The target is the F0F1 ATP synthase subunit alpha from Gammaproteobacteria.

Target sequence: MTELLKQKQYAPMSVAQQGLVLFAAERGYLEDVELAKIGSFEAALLAYVDRDHAPLMQEINQTGGYNDEIEGKLKAILDSFKATQSW

Starting minibinder: QNAIFAFAVKLNEIKTQVEERDRRKARLQFILMLKRGKVSKKEKKRILSSNRKIFDKNGVKEKDYKDAIDALERLIDSVMEAQN

Predicted starting complex, target first:
Amino acid sequence: MTELLKQKQYAPMSVAQQGLVLFAAERGYLEDVELAKIGSFEAALLAYVDRDHAPLMQEINQTGGYNDEIEGKLKAILDSFKATQSW
Amino acid sequence: QNAIFAFAVKLNEIKTQVEERDRRKARLQFILMLKRGKVSKKEKKRILSSNRKIFDKNGVKEKDYKDAIDALERLIDSVMEAQN
Repeated sequence: MTELLKQKQYAPMSVAQQGLVLFAAERGYLEDVELAKIGSFEAALLAYVDRDHAPLMQEINQTGGYNDEIEGKLKAILDSFKATQSW
Repeated sequence: QNAIFAFAVKLNEIKTQVEERDRRKARLQFILMLKRGKVSKKEKKRILSSNRKIFDKNGVKEKDYKDAIDALERLIDSVMEAQN
């Protein structure tokens, strides 16, 4: 899925997408992801959130902001994503 | 917290000047730093220098990427404080 988004080549990562990946790294969600698989993890995560959490991603992009409510939603998304995937 | 999204915002501000692959490389340097489990002042300088080189290679003037580098530095500092 994410490879298809990159193949479109005109959908650069948004503020929300970049922030989510950095958030995942900072909060330790990448600790058990092999170095060689970090790119695949990022791609799959972004495809998932763009498919199932688009309104939240749009909110973050429009505000550029981060607060406790958004933090909680991002943690829930990452917990759910990691529970269904092996990296 | 806000340091993460501050960096993302500043990276986004130069997205038309830097190839998406190279913007991903810039973020990857921070991620790899965390994966190694050590964040020293020396590693901080190397990450910042690596990001500057990426932006310079893409022809971005320092005045246009300075804010992204400053935000990255704040992000790295935040991580170093949390580890101490």

All structures here are computer models, and the effects on binding are predicted from them rather than measured.

## N84Q

The N84Q variant is predicted to bind the target about as tightly as its parent, the starting design, which is retained. Neither asparagine nor glutamine makes a lasting target contact from this position at the binder's C-terminus.

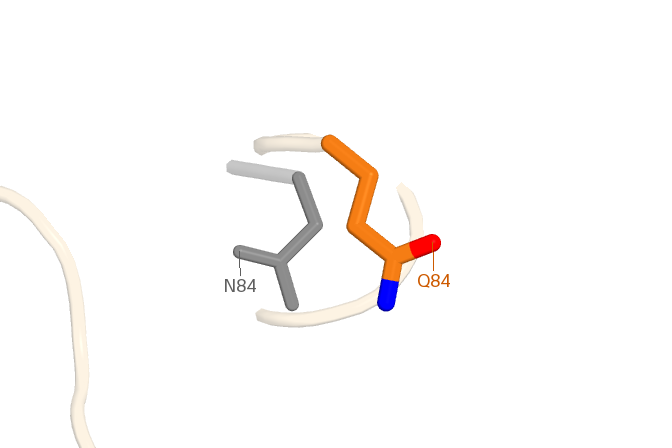
N84Q, with the old side chain gray and the new one orange; target residues, blue in close-ups, are too distant to appear here. Dashes in these pictures mark polar contacts in a single prediction; the text counts only contacts that most of the models share.

## A8E, L28M and K35I

With A8E, L28M and K35I, the binder's predicted grip is far worse, and the set is dropped. In the parent, Ala8 rests against target Gln18, Leu28 grazes target Ile38, and Lys35 hydrogen-bonds to the target backbone at Leu30, Glu31 and Val33. An isoleucine side chain cannot form those bonds, and glutamate may crowd position 8, but the variant has no reliable pose in which to check either idea.

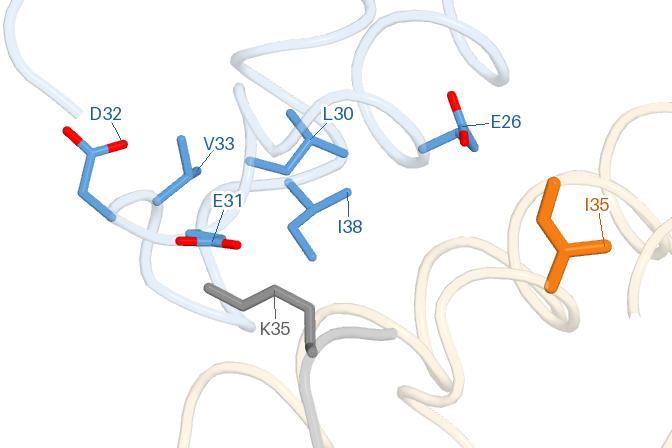
K35I overlaid on the parent's pose, near target Leu30, Glu31, Val33 and Ile38.

## V9N

Predicted affinity goes up with V9N, and this variant becomes the parent. Val9, in binder helix 1, lies against target Val15, whereas asparagine hydrogen-bonds to the backbone of target Gly64. An amide probably suits this spot because the target loop offers a polar partner that valine cannot use.

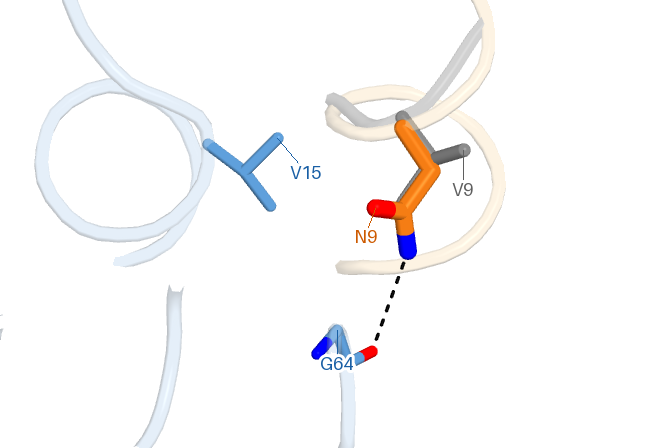
V9N beside target Val15 and Gly64.

## A8P, R27I and L32P

In the presence of A8P, R27I and L32P, modelled binding appears greatly diminished, so none is kept. Binder Pro8 and Ile27 both touch target Gln18 and Leu22, but Gln18 loses its hydrogen bonds from binder Arg23 and Arg27. Position 32 gives up a faint contact with target Leu35. A proline in each of these helices may also strain the fold, though the causes cannot be separated.

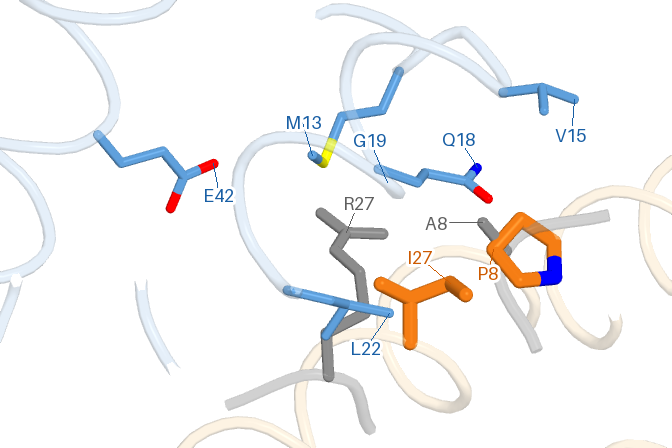
R27I and A8P with target Met13, Gln18 and Leu22.

## N2W

The N2W variant is predicted to form a much weaker complex than the parent and is set aside. Asn2, early in binder helix 1, only brushes target Tyr66, while tryptophan packs against it. That added contact does not explain the loss.

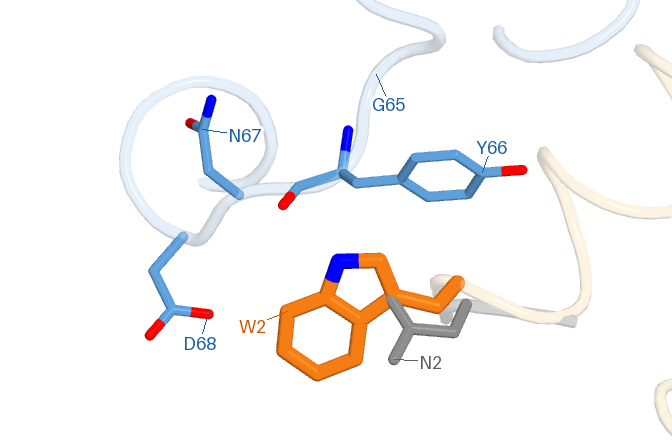
N2W near target Gly65, Tyr66, Asn67 and Asp68.

## Q1Y, I4N and R27W

With Q1Y, I4N and R27W, the binder is expected to grip far worse, and the parent stays. Parent Gln1 touches target Tyr66, Ile4 covers target Gly19, Leu22, Phe23 and Glu26, and binder Arg27 hydrogen-bonds to target Gln18. The variant cannot be placed with confidence. Lost hydrophobic packing at position 4 and a bulky ring at 27 are both plausible causes.

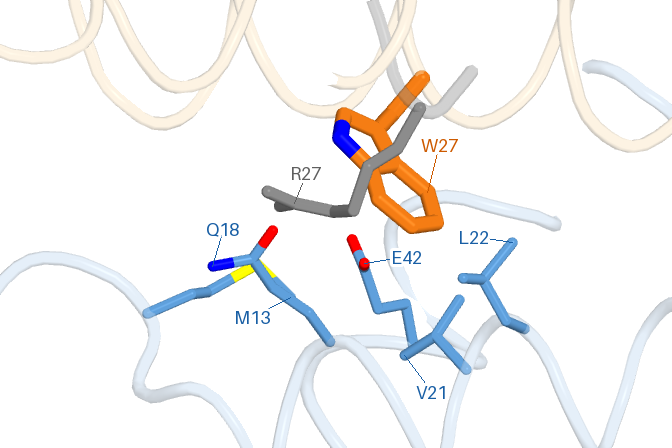
R27W among target Met13, Gln18, Val21, Leu22 and Glu42.

## F7V

Predicted affinity rises sharply with F7V, which is carried forward. Phe7 in binder helix 1 leans on target Leu22, while valine has no stable target contact. Elsewhere, binder Lys15 gains packing on target Pro12 and a hydrogen bond to the Met13 backbone, and binder Ile31 reaches target Val21. Binder Ile4, Ala8 and Glu20 lose contact with target Phe23, Gln18 and Pro12, respectively. Removing the ring may let the helices settle into a better overall fit.

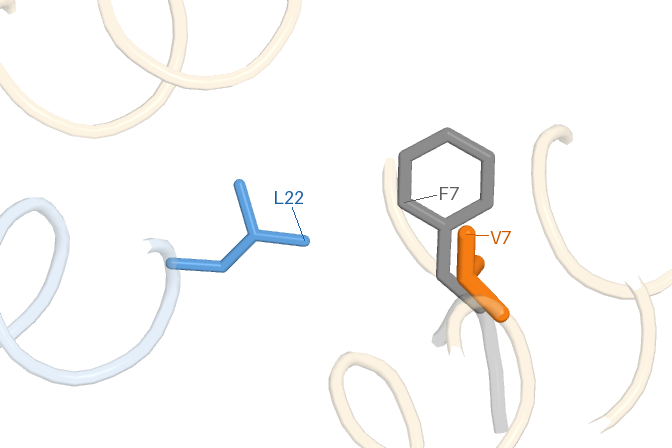
F7V beside target Leu22.

## I31T

With I31T present, computed binding appears much reduced, so isoleucine stays. Ile31 in binder helix 2 sits against target Val21 and Ile38. The variant has no dependable pose, but the smaller, polar threonine probably covers this hydrophobic patch poorly.

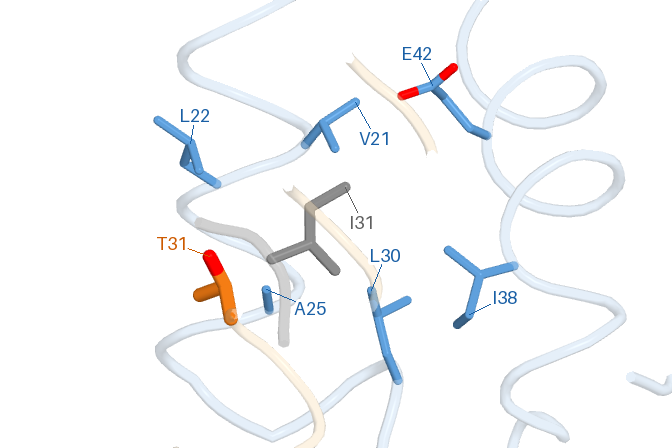
I31T near target Val21, Ala25 and Ile38.

## K35I

The K35I variant is predicted to bind far less tightly than the parent and is dropped. In this parent, Lys35 of helix 2 contacts target Leu30, and isoleucine touches both that residue and target Ala25. Packing does not account for the result, although lysine's charge or reach may matter.

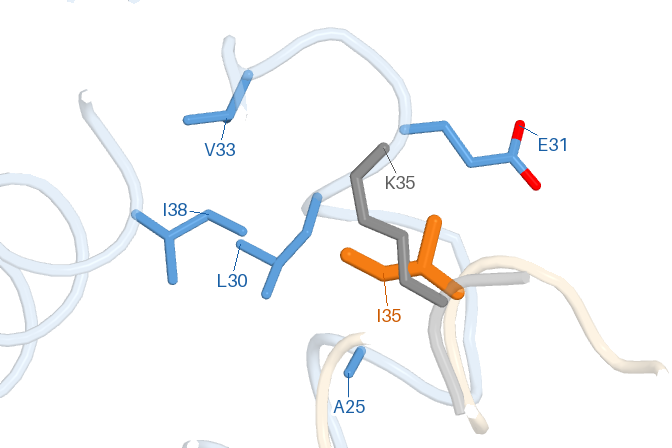
K35I with target Ala25, Leu30, Glu31 and Val33.

## F5L

With F5L, the modelled grip is far worse, and phenylalanine is retained. Phe5 in binder helix 1 nestles among target Gly19, Ile60, Tyr66 and Leu74. The variant's placement is uncertain, but leucine is also hydrophobic, so the ring's size and shape are likely what this pocket needs.

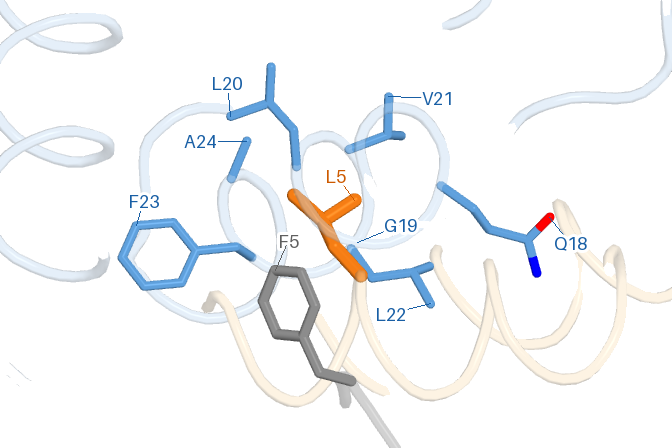
F5L overlaid on the parent's pose, near target Gly19, Leu22 and Phe23.

## N2F, I4H and F5M

Predicted affinity falls steeply with N2F, I4H and F5M, and all are discarded. No trustworthy pose emerges. Binder Asn2 only skims target Tyr66, but Ile4 and Phe5 pack closely around target Gly19. Disturbing that hydrophobic pair is a plausible cause, though no substitution is isolated here.

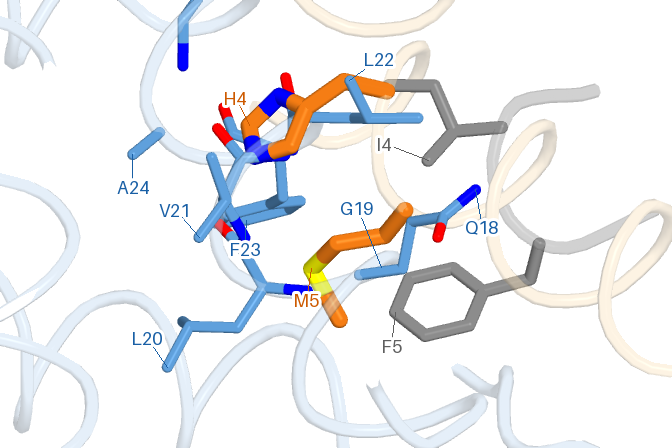
F5M and I4H overlaid on the parent's pose, along target Gly19, Leu22 and Phe23.

## N2P, N9A and K15Q

In the presence of N2P, N9A and K15Q, predicted binding appears diminished, and the parent stands. Binder Pro2 makes fuller contact with target Tyr66, and Gln15 preserves lysine's contacts with target Pro12 and Met13. Binder Ala9 loses the hydrogen bond to target Gly64 and only grazes Val15. That loss fits the V9N result, but the other substitutions may contribute.

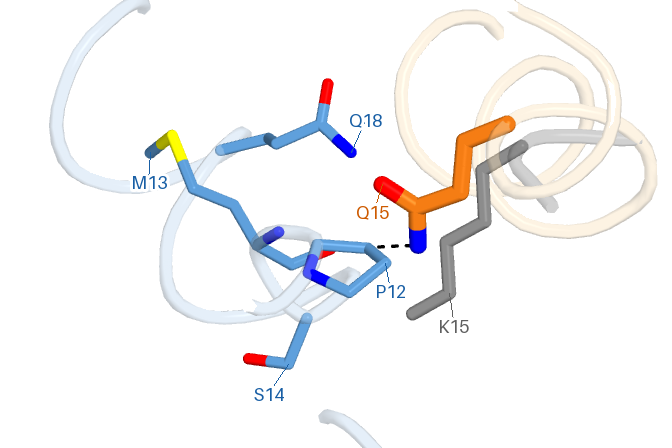
K15Q beside target Pro12, Met13, Ser14 and Gln18.

## R23V

The R23V variant is computed to bind less tightly than the parent and is not kept. Arg23 in binder helix 2 rests on target Pro12. Valine makes no lasting contact, probably because it is too short to reach that loop.

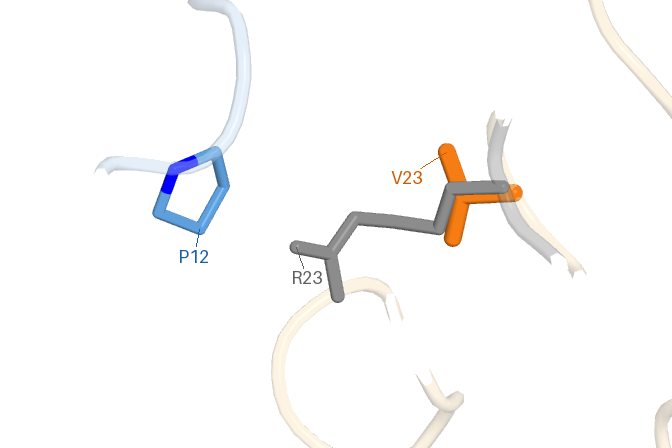
R23V with target Pro12.

## L11Y, E20N and R27H

With L11Y, E20N and R27H, the binder is predicted to grip better, and all three enter the parent. Positions 11 and 20 remain in marginal contact with target Gln18 and Tyr10, respectively. Binder Arg27 touches target Met13 and forms a salt bridge with Glu42, whereas histidine fits against target Met13, Gln18, Val21 and Leu22 and hydrogen-bonds to Gln18 and Glu42.

Binder Arg24 takes over the salt bridge, while binder Ala8 and Phe30 gain contacts with target Gln18 and Leu22, respectively. The contacts change most at position 27, but the credit belongs to the set.

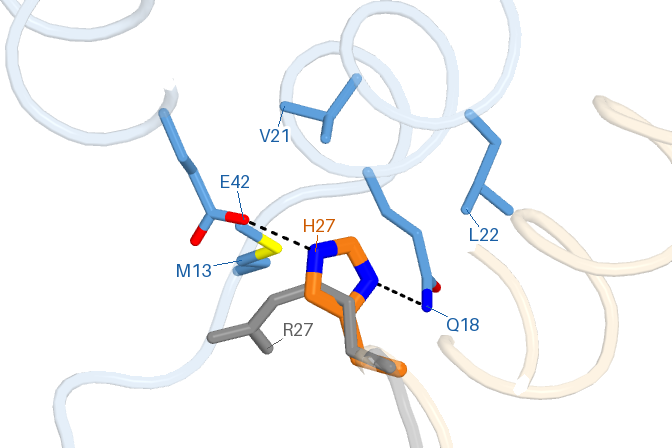
R27H surrounded by target Met13, Gln18, Val21, Leu22 and Glu42.

## H27L

Predicted affinity is sharply down with H27L, so histidine stays. Leucine retains only packing against target Gln18, giving up histidine's hydrogen bonds and wider contacts. Binder Lys15 also loses its bond to target Met13, and new contacts elsewhere do not compensate. The site seems to favor a side chain that both packs and hydrogen-bonds.

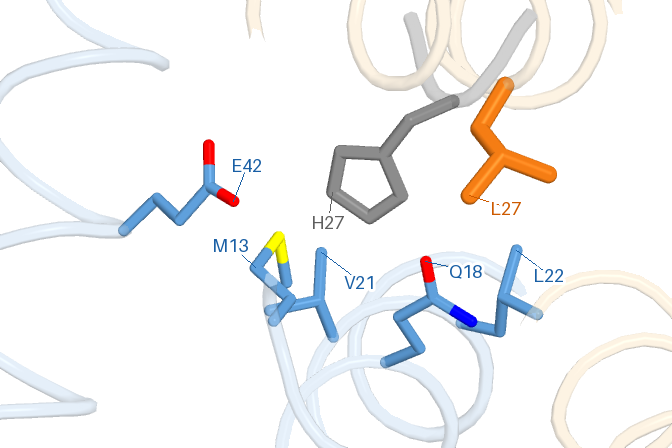
H27L with target Met13, Gln18, Val21, Leu22 and Glu42.

## Q1S

In the presence of Q1S, modelled binding appears essentially unaffected, and the parent is retained. The binder's N-terminal Gln1 lies against target Arg27 and Tyr66 and hydrogen-bonds to Glu71. Serine instead bonds to target Glu26, with its backbone bonding to Glu26 and Tyr66. One polar network apparently replaces another.

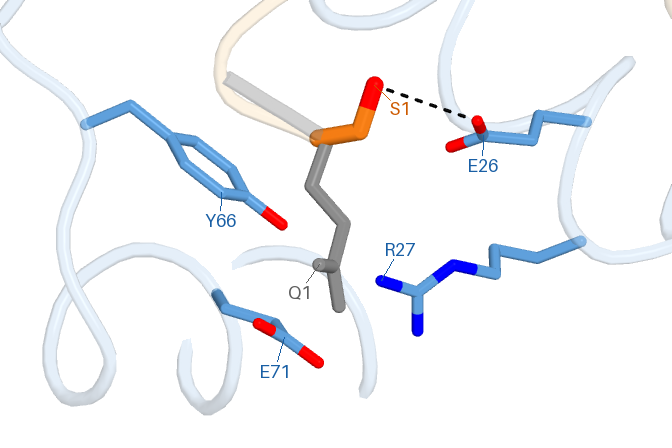
Q1S near target Glu26, Arg27, Tyr66 and Glu71.

## Q1I

The complex with the Q1I variant is predicted to be far weaker than the parent's, so glutamine stays. Isoleucine touches target Phe23 and Glu71 but loses the hydrogen bond to the latter. Since serine is tolerated, hydrogen bonding probably matters more here than size.

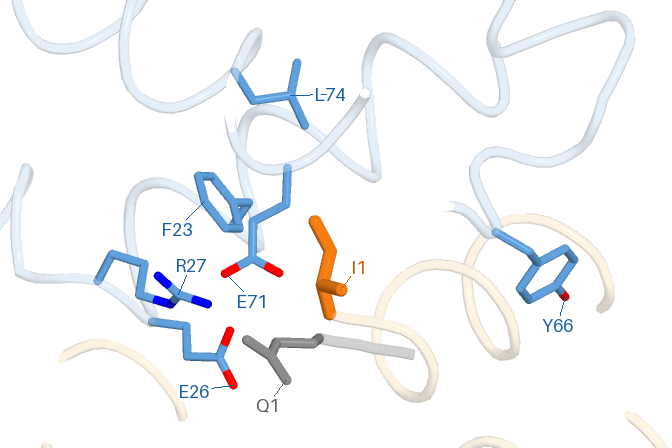
Q1I near target Phe23, Tyr66 and Glu71.

## L32G

With L32G, the binder's computed grip is far worse, and leucine is kept. Binder Leu32 only brushes target Leu35 and Ile38, and glycine loses even that. Binder Lys35 gains bonds to the target backbone, but Lys15 and His27 lose theirs to target Met13 and Gln18. Glycine may loosen helix 2 and so shift distant contacts.

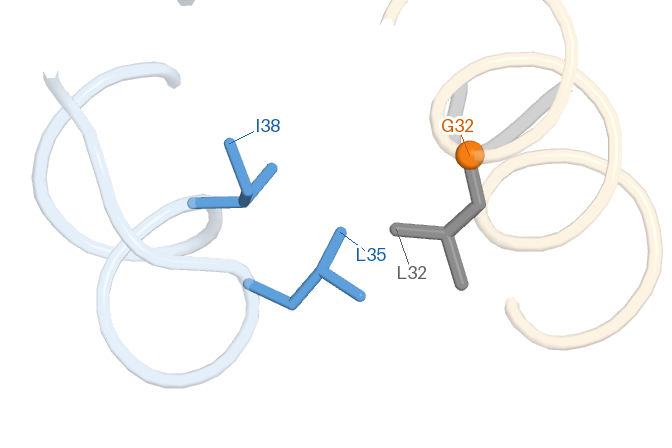
L32G beside target Leu35 and Ile38.

## N12W, N20V and L34F

Predicted affinity drops heavily with N12W, N20V and L34F, and none is adopted. In the parent, Asn12 meets target Val15, Asn20 skims target Tyr10, and Leu34 lies across target Leu22, Ala25 and Glu26. The larger rings may not fit, but without a reliable pose the cause stays open.

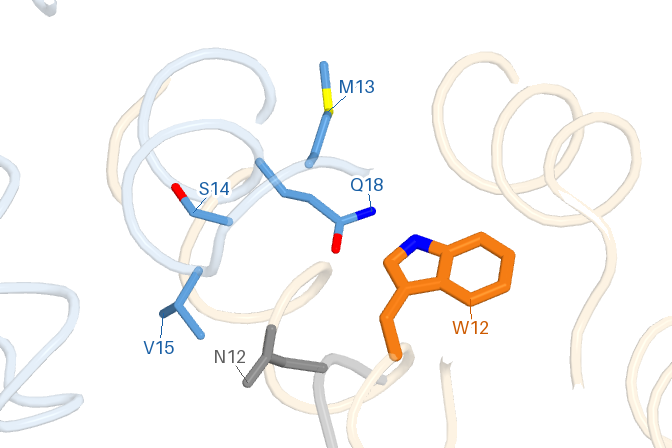
N12W overlaid on the parent's pose, near target Met13, Ser14, Val15 and Gln18.

## Best design and what the target favors

The best design carries F7V, V9N, L11Y, E20N and R27H. It is predicted to bind far better than the start, with a confidently modelled interface.

Final sequence: QNAIFAVANKYNEIKTQVENRDRRKAHLQFILMLKRGKVSKKEKKRILSSNRKIFDKNGVKEKDYKDAIDALERLIDSVMEAQN

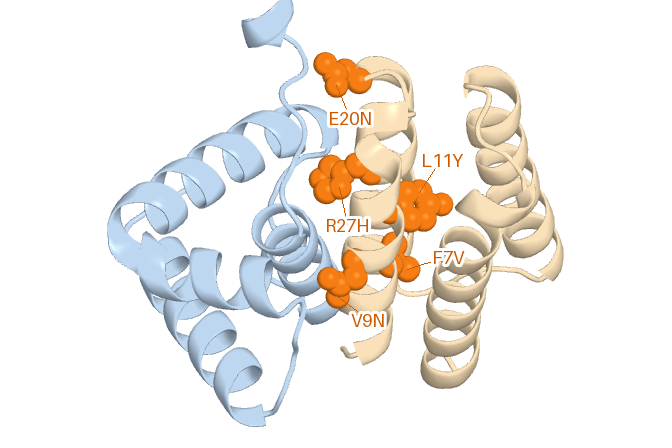
The final complex, with the target pale blue, the binder pale orange and side chains that differ from the start as orange spheres.

The predictions favor hydrophobic anchors on both contacting helices. On binder helix 1, these are Ile4 against target Gly19 and Leu22, and an aromatic Phe5 in the pocket lined by target Ile60, Tyr66 and Leu74. On helix 2, Phe30, Ile31 and Leu34 cover target Val21, Leu22, Ala25 and Ile38.

Around these anchors, they favor polar binder residues with specific partners: Asn9 and Lys15 for the target backbone at Gly64 and Met13, His27 for target Gln18 and Glu42, and Arg24 for that same glutamate. They also favor glutamine or serine at binder position 1, valine over phenylalanine at 7, and long basic side chains at 23 and 35.

The predictions argue against tryptophan at binder position 2, leucine at 5, threonine at 31, and aliphatic replacements at 1, 23, 27 or 35. Glycine at 32 is also disfavored, and prolines within the helices may be too, although they appear only alongside other substitutions.